A nanobody against a bacterial lipoyl domain

A lysine perched on a turn between two strands is the signature of this site; in lipoyl domains, such a lysine typically carries the lipoic acid cofactor. The target is a bacterial lipoyl domain-containing protein, possibly just one domain of it, and the binder is a nanobody. All structures and binding effects described here come from computation, and none has been measured.

Target sequence: MDVTVHGDLLGDEEEAELTAWLVADGTAVESGQPIAELETGKASVEFTAPAAGTLSILVGAGEVVAADTVVARLA

Starting nanobody: QVQLVESGGGSVQAGGSLRLSCAASGSNIRDYTIGWFRQAPGKEREGVAALRLSDLIRYYANSVKGRFTVSLDNAKNTVYLQMNSLKPEDTALYYCAAKEAENRIEMDEDDYDYWGQGTQVTVSA

Predicted starting complex, target first:
Amino acid sequence: MDVTVHGDLLGDEEEAELTAWLVADGTAVESGQPIAELETGKASVEFTAPAAGTLSILVGAGEVVAADTVVARLA
Amino acid sequence: QVQLVESGGGSVQAGGSLRLSCAASGSNIRDYTIGWFRQAPGKEREGVAALRLSDLIRYYANSVKGRFTVSLDNAKNTVYLQMNSLKPEDTALYYCAAKEAENRIEMDEDDYDYWGQGTQVTVSA
């Protein structure tokens, strides 16, 4: 399952910085669990897991992402 | 329709902590985003933090990032605003508000349909 940063998290912004992962790569997570922090020019968003599973990180902390970017996978 | 009741305001010294509560009642409250707004004397009301109840995604204004957190007590249908490391500039009347969960998480007060009456937070130096 792809973990995607959807545009509704960005408000009027076209991109956000993925500033931190809140769980380690390869960690089992639960649906609704905070897993990453995004920062826009106005605010910080704590992004949650869309489902339970083992998280595989694809985009490192410090990277800028646009809407509809796949940042991780759940297995 | 949703009804909101805030509580937990008070006076603390700088560096202190307070927890505000927003008790929500009504039908289908999990279909809403609960937002916290504040208005200091002589300033415009501003969004502080929000929790989208459908997926628990959280939004924080840059001025409170790292100091404030929102959470849900699902059993009580209550959203909390935990305020740590309080500063005199956090002094304001704090409101909780609700809007239907839409695609956008950002805080535009005009999108919020239901409002509490507010609870005062005062932080002294």
């Amino acid at each position: 399952m792809d973990v995607t940063v959807h545009g509704d998290l960005l408000g009027d912004e076209e991109e956000a910085e993925l500033t931190a992962w809140l769980v380690a790569d390869g960690t089992a997570v639960e649906s609704g669990q905070p897993i990453a922090e995004l920062e826009t020019g106005k605010a910080s968003v704590e992004f949650t897991a869309p489902a339970a599973g083992t998280l595989s990180i694809l985009v490192g902390a410090g990277e800028v992402v646009a809407a509809d970017t796949v940042v991780a996978r759940l297995a | 329709q949703v009804q909101l009741v805030e509580s937990g305001g008070g006076s603390v010294q700088a560096g202190g902590s307070l927890r505000l509560s927003c008790a929500a009642s009504g039908s289908n409250i999990r279909d809403y985003t609960i937002g916290w707004f504040r208005q200091a004397p002589g300033k415009e009301r501003e969004g502080v933090a929000a929790l989208r109840l459908s997926d628990l995604i959280r939004y924080y204004a840059n001025s409170v990032k790292g100091r404030f957190t929102v959470s849900l007590d699902n059993a009580k249908n209550t959203v909390y605003l935990q305020m740590n490391s309080l500063k005199p500039e956090d002094t304001a009347l704090y409101y909780c508000a609700a809007k239907e969960a839409e695609n956008r998480i950002e805080m535009d007060e005009d999108d919020y349909d239901y409002w509490g009456q507010g609870t005062q937070v005062t932080v002294s130096a």

Numbering is sequential along each chain, with no antibody scheme. In the starting model, the binder's CDR2 and adjoining framework run along the target strand from Ala43 to Thr48, with binder Asn62 holding the turn at target Lys42. CDR3 meets target Asp8 and Leu9, in a helix, and Gly11 and Asp12, in a loop. Every trial edits the binder and is compared with the reference, the best design so far.

Trial 1. Arg52Gln/Arg58Tyr/Glu106Gln. In CDR2, Arg52 forms a salt bridge with target Asp8, and Arg58 pairs backbones with target Glu46. In CDR3, Glu106 touches target Gly11 and hydrogen-bonds to the backbone of Asp12, close to its like charge. If I had to sum up the prediction, it would be far worse. No reliable complex emerges. Removing two positive charges that face acids may contribute, but no edit is isolated.

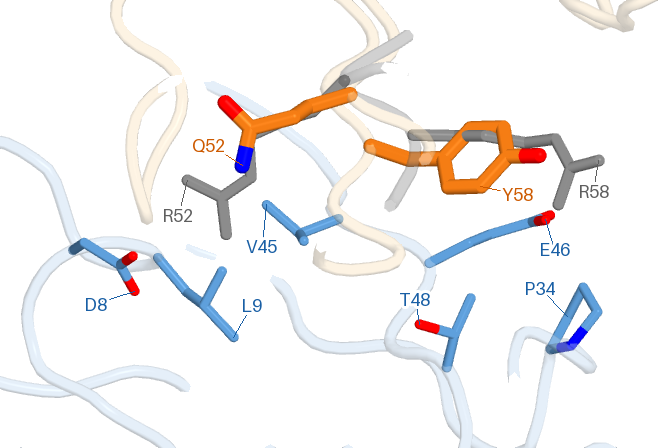
Arg58Tyr and Arg52Gln, laid onto the reference pose near target Asp8 and Glu46, with old side chains gray, new ones orange and target residues blue. These views use one predicted model apiece and draw its polar contacts as dashes; the text follows the consensus of the predictions, so the two can differ.

Trial 2. Arg58Tyr/Tyr59Trp/Asn103His. Arg58 lies against target Glu46 and Tyr59 against Ala43, while CDR3's Asn103 has no lasting contact. The predicted classification is strongly affinity-reducing. The binder's placement becomes uncertain, perhaps because two bulky neighboring rings disturb the strand pairing.

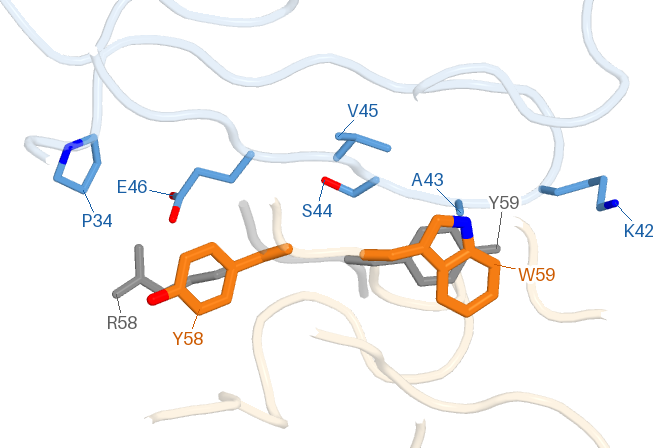
Arg58Tyr and Tyr59Trp beside target Ala43, Val45 and Glu46.

Trial 3. Ile57His. This CDR2 isoleucine nestles against target Leu9, Phe47 and Thr48. The variant's predicted affinity, set against the reference, comes out behind. His57 keeps those neighbors and adds hydrogen bonds to Thr48. Binder Tyr59 gains target Val45, while Glu106 loses its bond to the Asp12 backbone. The new bonds probably do not repay the cost of putting a polar ring in a largely hydrophobic patch.

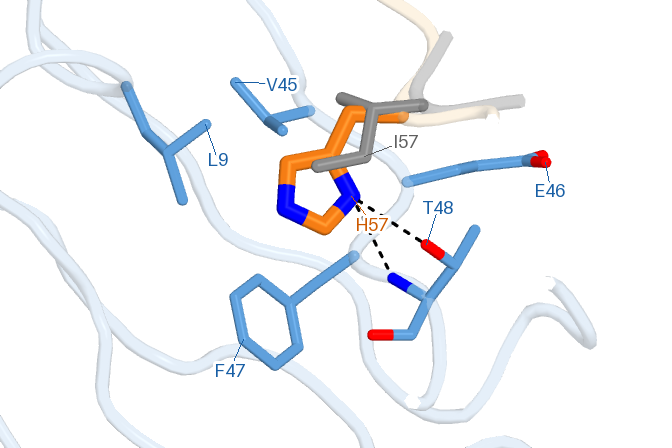
Ile57His among target Leu9, Phe47 and Thr48.

Trial 4. Arg58Lys/Asn103Leu/Glu106Arg. Arg58 pairs with target Glu46, Asn103 has no regular partner, and Glu106 sits by target Gly11 and Asp12. In short, the prediction is much worse. The model finds no dependable pose. Positive charges near these acids look reasonable, so the contacts leave the loss unexplained.

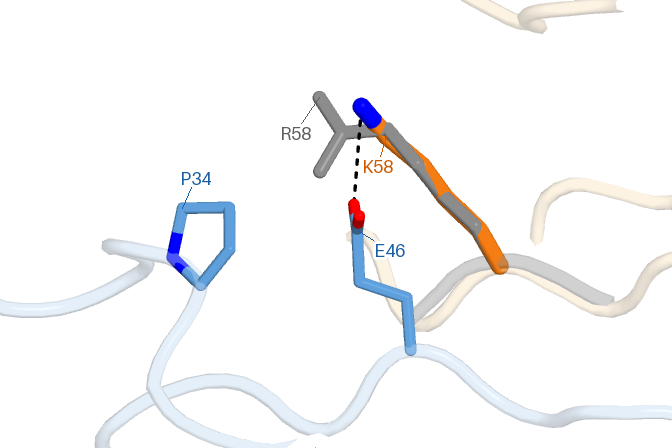
Arg58Lys near target Pro34 and Glu46.

Trial 5. Asp55Gly/Ile57Phe/Arg104Ser. Asp55 in CDR2 makes a backbone hydrogen bond to target Thr48, Ile57 covers the Leu9 and Phe47 patch, and Arg104 in CDR3 only grazes target Asp8 and Asp12. The mutant is classed as sharply affinity-reducing in the prediction. Its docking is unresolved. Glycine may loosen the loop, or phenylalanine may overfill the patch.

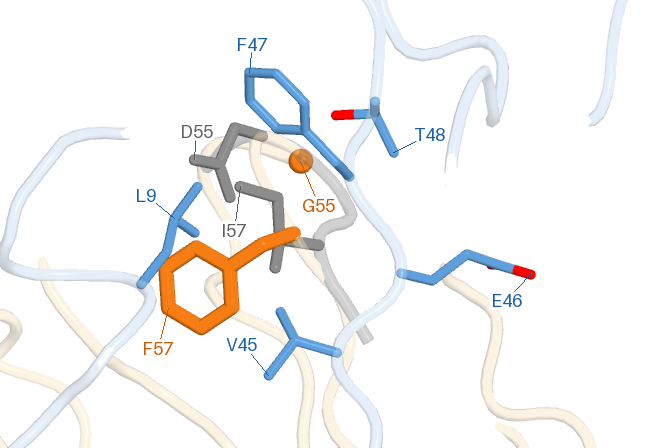
Ile57Phe and Asp55Gly near target Leu9, Phe47 and Thr48.

Trial 6. Ile57Gln/Tyr59Phe/Glu106Trp. The outgoing residues touch the target's hydrophobic patch, Ala43, and Gly11 and Asp12, respectively. Computed affinity falls far behind the reference. Gln57 keeps its neighbors and hydrogen-bonds to Thr48, Phe59 shifts to Leu9 and Val45, and Trp106 leaves the Asp12 loop for Ala43. A polar residue at 57 and the lost loop contacts could both be costly.

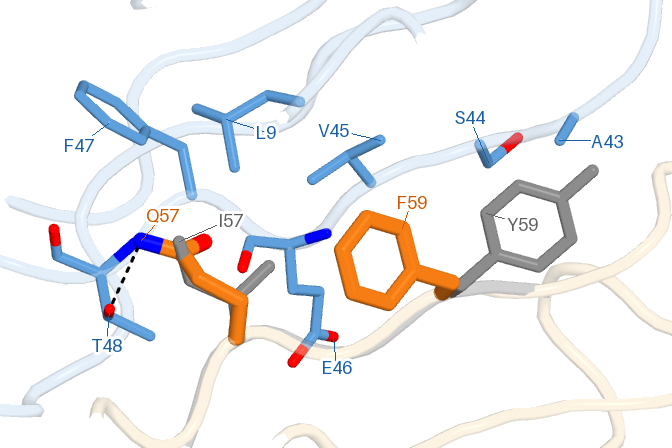
Ile57Gln and Tyr59Phe beside target Leu9, Val45, Phe47 and Thr48.

Trial 7. Ile57Tyr/Tyr59Met/Ile105Arg. Ile57 and CDR3's Ile105 both lean on target Leu9, Ile105 also pairs backbones with Asp8, and Tyr59 touches Ala43. Summed up briefly, the forecast is far worse. No trustworthy pose remains. Replacing both aliphatic partners of Leu9 plausibly spoils the hydrophobic center of the interface.

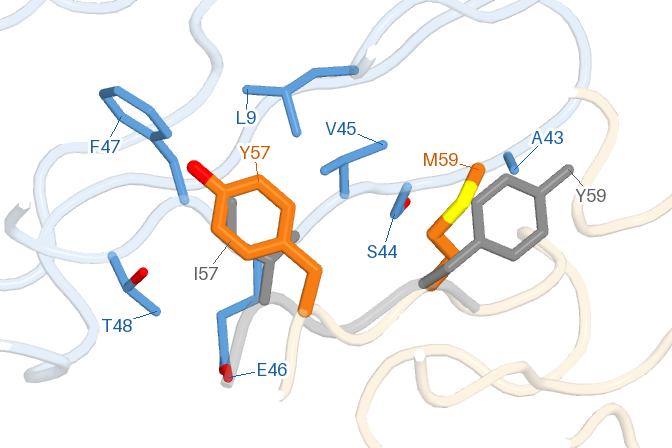
Ile57Tyr and Tyr59Met near target Leu9, Ala43 and Phe47.

Trial 8. Asn103Arg/Arg104Lys/Ile105His. Along CDR3, Asn103 is free of the target, Arg104 brushes Asp8 and Asp12, and Ile105 holds Asp8 and Leu9. The predicted classification is roughly affinity-neutral, so the reference stays. Arg103 finds no partner, Lys104 touches Gly11, and His105 trades its old contacts for a hydrogen bond to Asp12. Binder Tyr59 moves from Ala43 to Val45, and Asn62 loses its hydrogen bonds to the Lys42 backbone. Gains and losses seem to cancel.

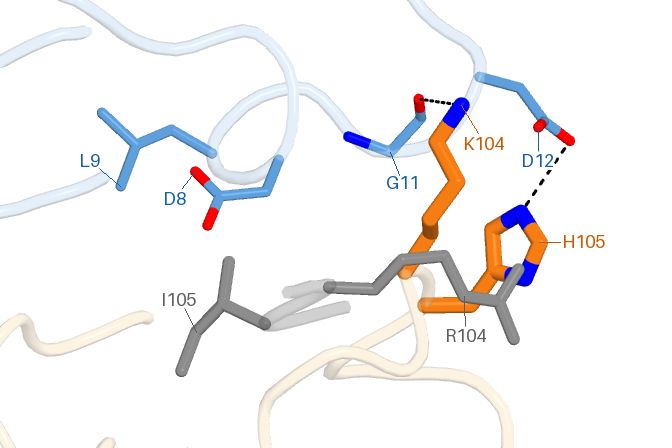
Arg104Lys and Ile105His beside target Asp8, Leu9, Gly11 and Asp12.

Trial 9. Arg58Phe/Tyr59Lys/Ile105Tyr. Arg58 and Tyr59 line the target strand at Glu46 and Ala43, and Ile105 meets Asp8 and Leu9. Against the reference, expected affinity comes out well behind. The model cannot settle on a complex. Taking charge away from Glu46 while adding it beside a nonpolar alanine may mismatch both spots.

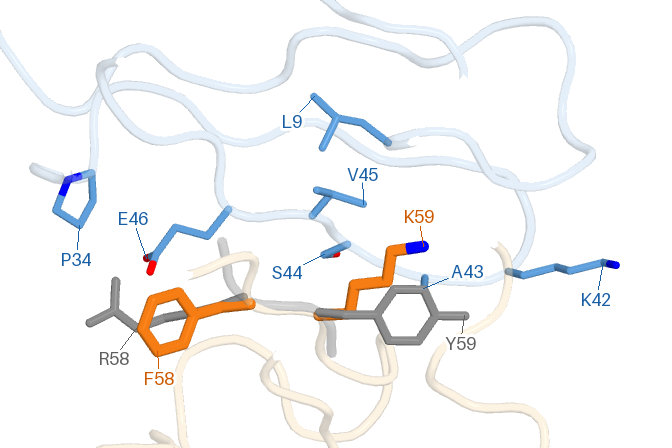
Arg58Phe and Tyr59Lys along target Ala43, Val45 and Glu46.

Trial 10. Arg58Lys. Arg58 rests against target Glu46 and pairs with its backbone, without a salt bridge. In a word, the prediction is better, and this variant becomes the reference. Lys58 keeps both contacts and adds the salt bridge, probably because the shorter side chain places its charge nearer the carboxylate. The loss in trial 4 therefore seems to involve the accompanying edits.

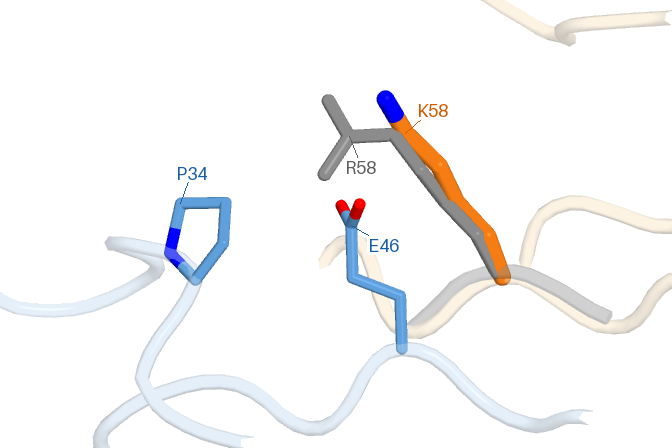
Arg58Lys beside target Glu46 and Pro34.

Trial 11. Leu56Gln/Ile57Tyr/Arg104Lys. Leu56 in CDR2 skims target Gly32 and Thr48, and Ile57 fills the hydrophobic patch. In the new reference, Arg104 hydrogen-bonds to the target Gly11 backbone and forms a salt bridge with Asp12. The computed classification is strongly affinity-reducing. No credible pose appears. Tyr57, shared with trial 7, is a suspect on grounds of bulk.

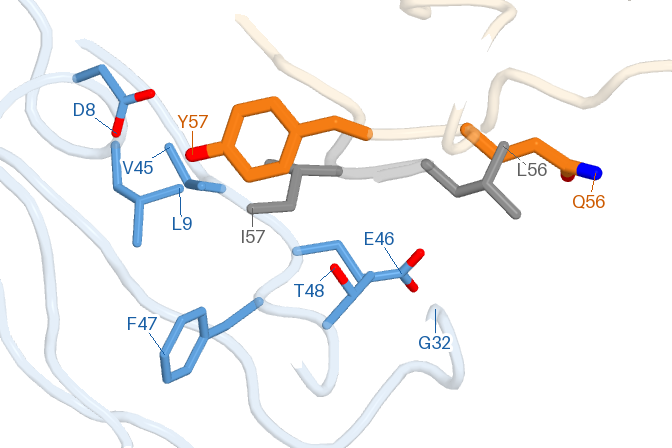
Ile57Tyr and Leu56Gln near target Leu9, Gly32, Phe47 and Thr48.

Trial 12. Arg104Lys. Arg104 engages target Gly11 and Asp12. The variant's predicted affinity comes out about even, and the reference is unchanged. Lys104 touches Asp8 and Gly11 but lacks the hydrogen bond and salt bridge. Keeping a positive charge near these acids may suffice, which points to the CDR2 edits in trial 11.

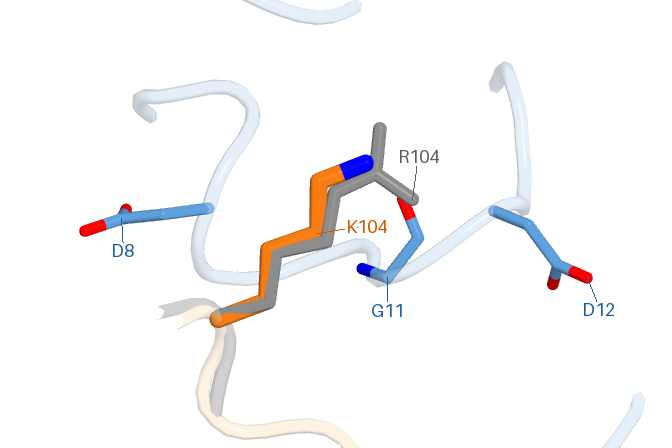
Arg104Lys near target Asp8, Gly11 and Asp12.

Trial 13. Leu56Gly/Lys58Arg/Ile105Leu. Leu56 sits at the fringe by target Gly32 and Thr48, Lys58 bridges to Glu46, and Ile105 holds Asp8 and Leu9. My one-word summary of the prediction is worse. Leu105 additionally reaches Val45 and Gly56 still grazes Thr48, but Arg58 forfeits the salt bridge. Binder Arg104 also loses its packing against Gly11, and Glu106 its hydrogen bond to Asp12. Undoing trial 10 likely explains part of the drop.

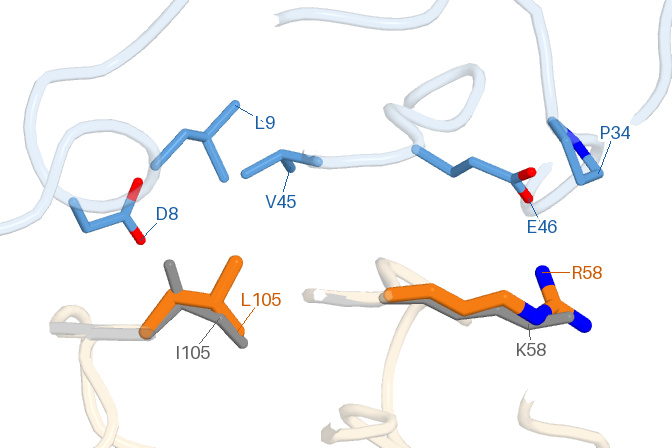
Lys58Arg and Ile105Leu near target Leu9, Val45 and Glu46.

Trial 14. Asp55Leu/Ile57Tyr/Glu106Tyr. Asp55 bonds to target Thr48, and Ile57 covers the adjacent patch. Glu106, still by Gly11 and Asp12, also forms a salt bridge with target Lys42 in this reference. The mutant's predicted class is severely affinity-reducing. Its pose is indeterminate, as with each earlier aromatic Phe or Tyr at 57, although the other edits could share the blame.

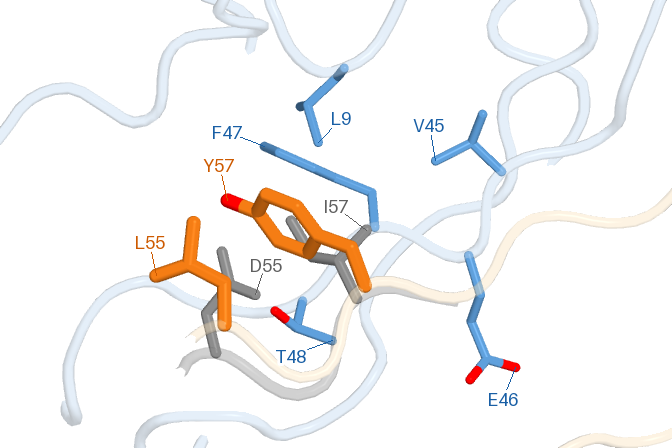
Ile57Tyr and Asp55Leu beside target Leu9, Phe47 and Thr48.

Trial 15. Ser54Asn/Arg104Lys/Ile105Leu. Ser54 in CDR2 has no persistent contact, Arg104 engages target Gly11 and Asp12, and Ile105 meets Asp8 and Leu9. Modelled affinity comes out ahead, and all three edits enter the reference. Asn54 stays clear of the target and Lys104 touches Gly11. Leu105 keeps the old contacts and extends to Val45. That wider hydrophobic cover may help, but Leu105 also appears in trial 13 and is never tested alone.

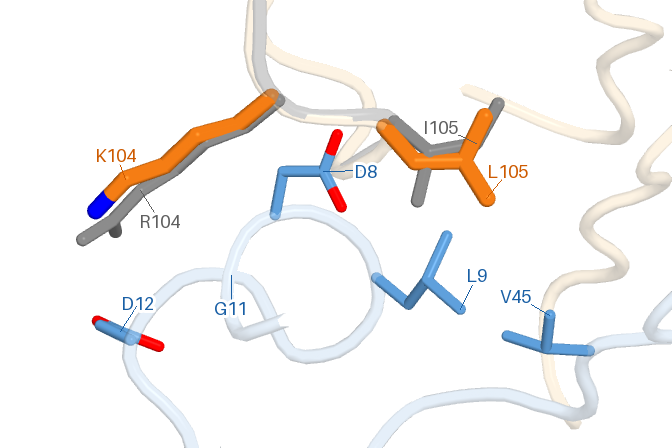
Ile105Leu and Arg104Lys beside target Asp8, Leu9, Gly11 and Val45.

Trial 16. Ile29Leu/Asn103Leu/Glu106Lys. Ile29 in CDR1 and Asn103 make no regular contact. Glu106 bridges to target Lys42 and touches Gly11, while bonding to the Asp12 backbone near its like charge. Put in one word, the prediction is better, and all three edits are carried forward. Neither leucine engages the target. Lys106 gives up Lys42, lies against Gly11 and Asp12, and forms a salt bridge with Asp12. Turning repulsion into attraction is a plausible reason, though Arg106 in trial 4 suggests that charge alone is not enough.

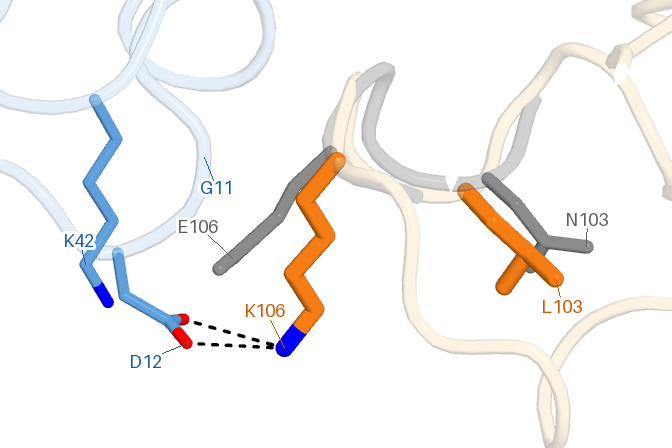
Glu106Lys and Asn103Leu near target Gly11, Asp12 and Lys42.

Trial 17. Asp55Tyr/Ile57Asp/Lys58Phe. These CDR2 residues hold target Thr48, the hydrophobic patch and Glu46, respectively. The classification, as computed, is strongly affinity-reducing. No convincing complex forms. Burying a carboxylate by Leu9 and Phe47 and removing the salt bridge to Glu46 are both likely penalties.

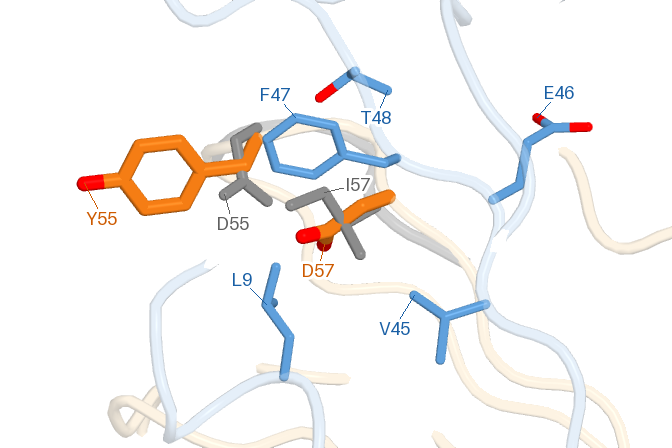
Asp55Tyr and Ile57Asp, laid onto the reference pose near target Leu9, Phe47 and Thr48.

Trial 18. Arg52Ser/Lys104Arg/Lys106Asp. Arg52 forms a salt bridge with target Asp8, and both lysines now touch Gly11 and bridge to Asp12. Predicted affinity lands far behind the reference. The binding geometry is uncertain. Asp8 probably misses its partner, and Asp106 would again confront Asp12 with a negative charge.

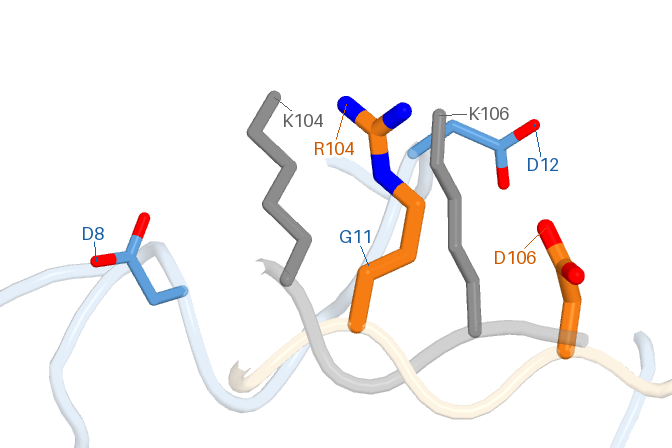
Lys104Arg and Lys106Asp near target Asp8, Gly11 and Asp12.

The best design comes from trial 16 and carries Ile29Leu/Ser54Asn/Arg58Lys/Asn103Leu/Arg104Lys/Ile105Leu/Glu106Lys. It is predicted to bind far better than the start, with a confidently modelled interface.

Final nanobody: QVQLVESGGGSVQAGGSLRLSCAASGSNLRDYTIGWFRQAPGKEREGVAALRLNDLIKYYANSVKGRFTVSLDNAKNTVYLQMNSLKPEDTALYYCAAKEAELKLKMDEDDYDYWGQGTQVTVSA

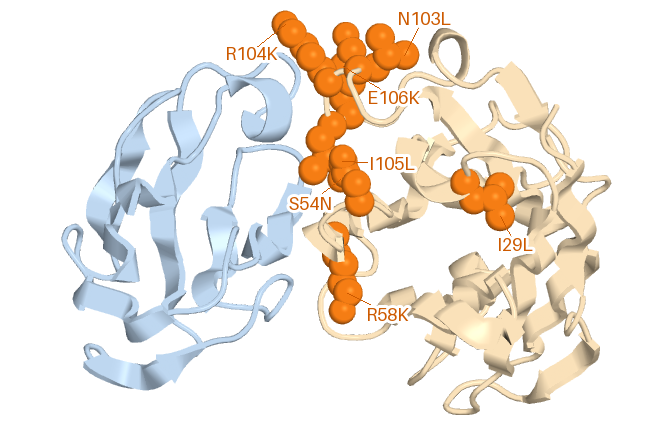
The final complex, with the target pale blue, the binder pale orange and side chains that differ from the start as orange spheres.

The predictions favor an aliphatic center flanked by positive charges. Binder Ile57 covers target Leu9, Phe47 and Thr48, while Leu105 covers Leu9 and Val45 and pairs backbones with Asp8. Around them, Arg52 meets target Asp8, Lys58 meets Glu46, and Lys104 and Lys106 meet Asp12. Lysine beats arginine at 58, the only gain traced to a single edit, while the two are about equal at 104.

The favored design also keeps its grip along the target strand: binder Asp55 at Thr48, Lys58's backbone at Glu46, Tyr59 at Ala43 and Tyr60's backbone at Ser44. Framework Asn62 holds the Lys42 turn and Lys65 bridges to target Glu39, though positions 60, 62 and 65 are never varied.

The predictions disfavor polar or bulky aromatic residues at 57, even those that add hydrogen bonds, along with aromatics at 58, loss of Arg52 and an acid at 106. Apart from histidine at 57, these warnings rest on combined edits, so they are less certain for any one position.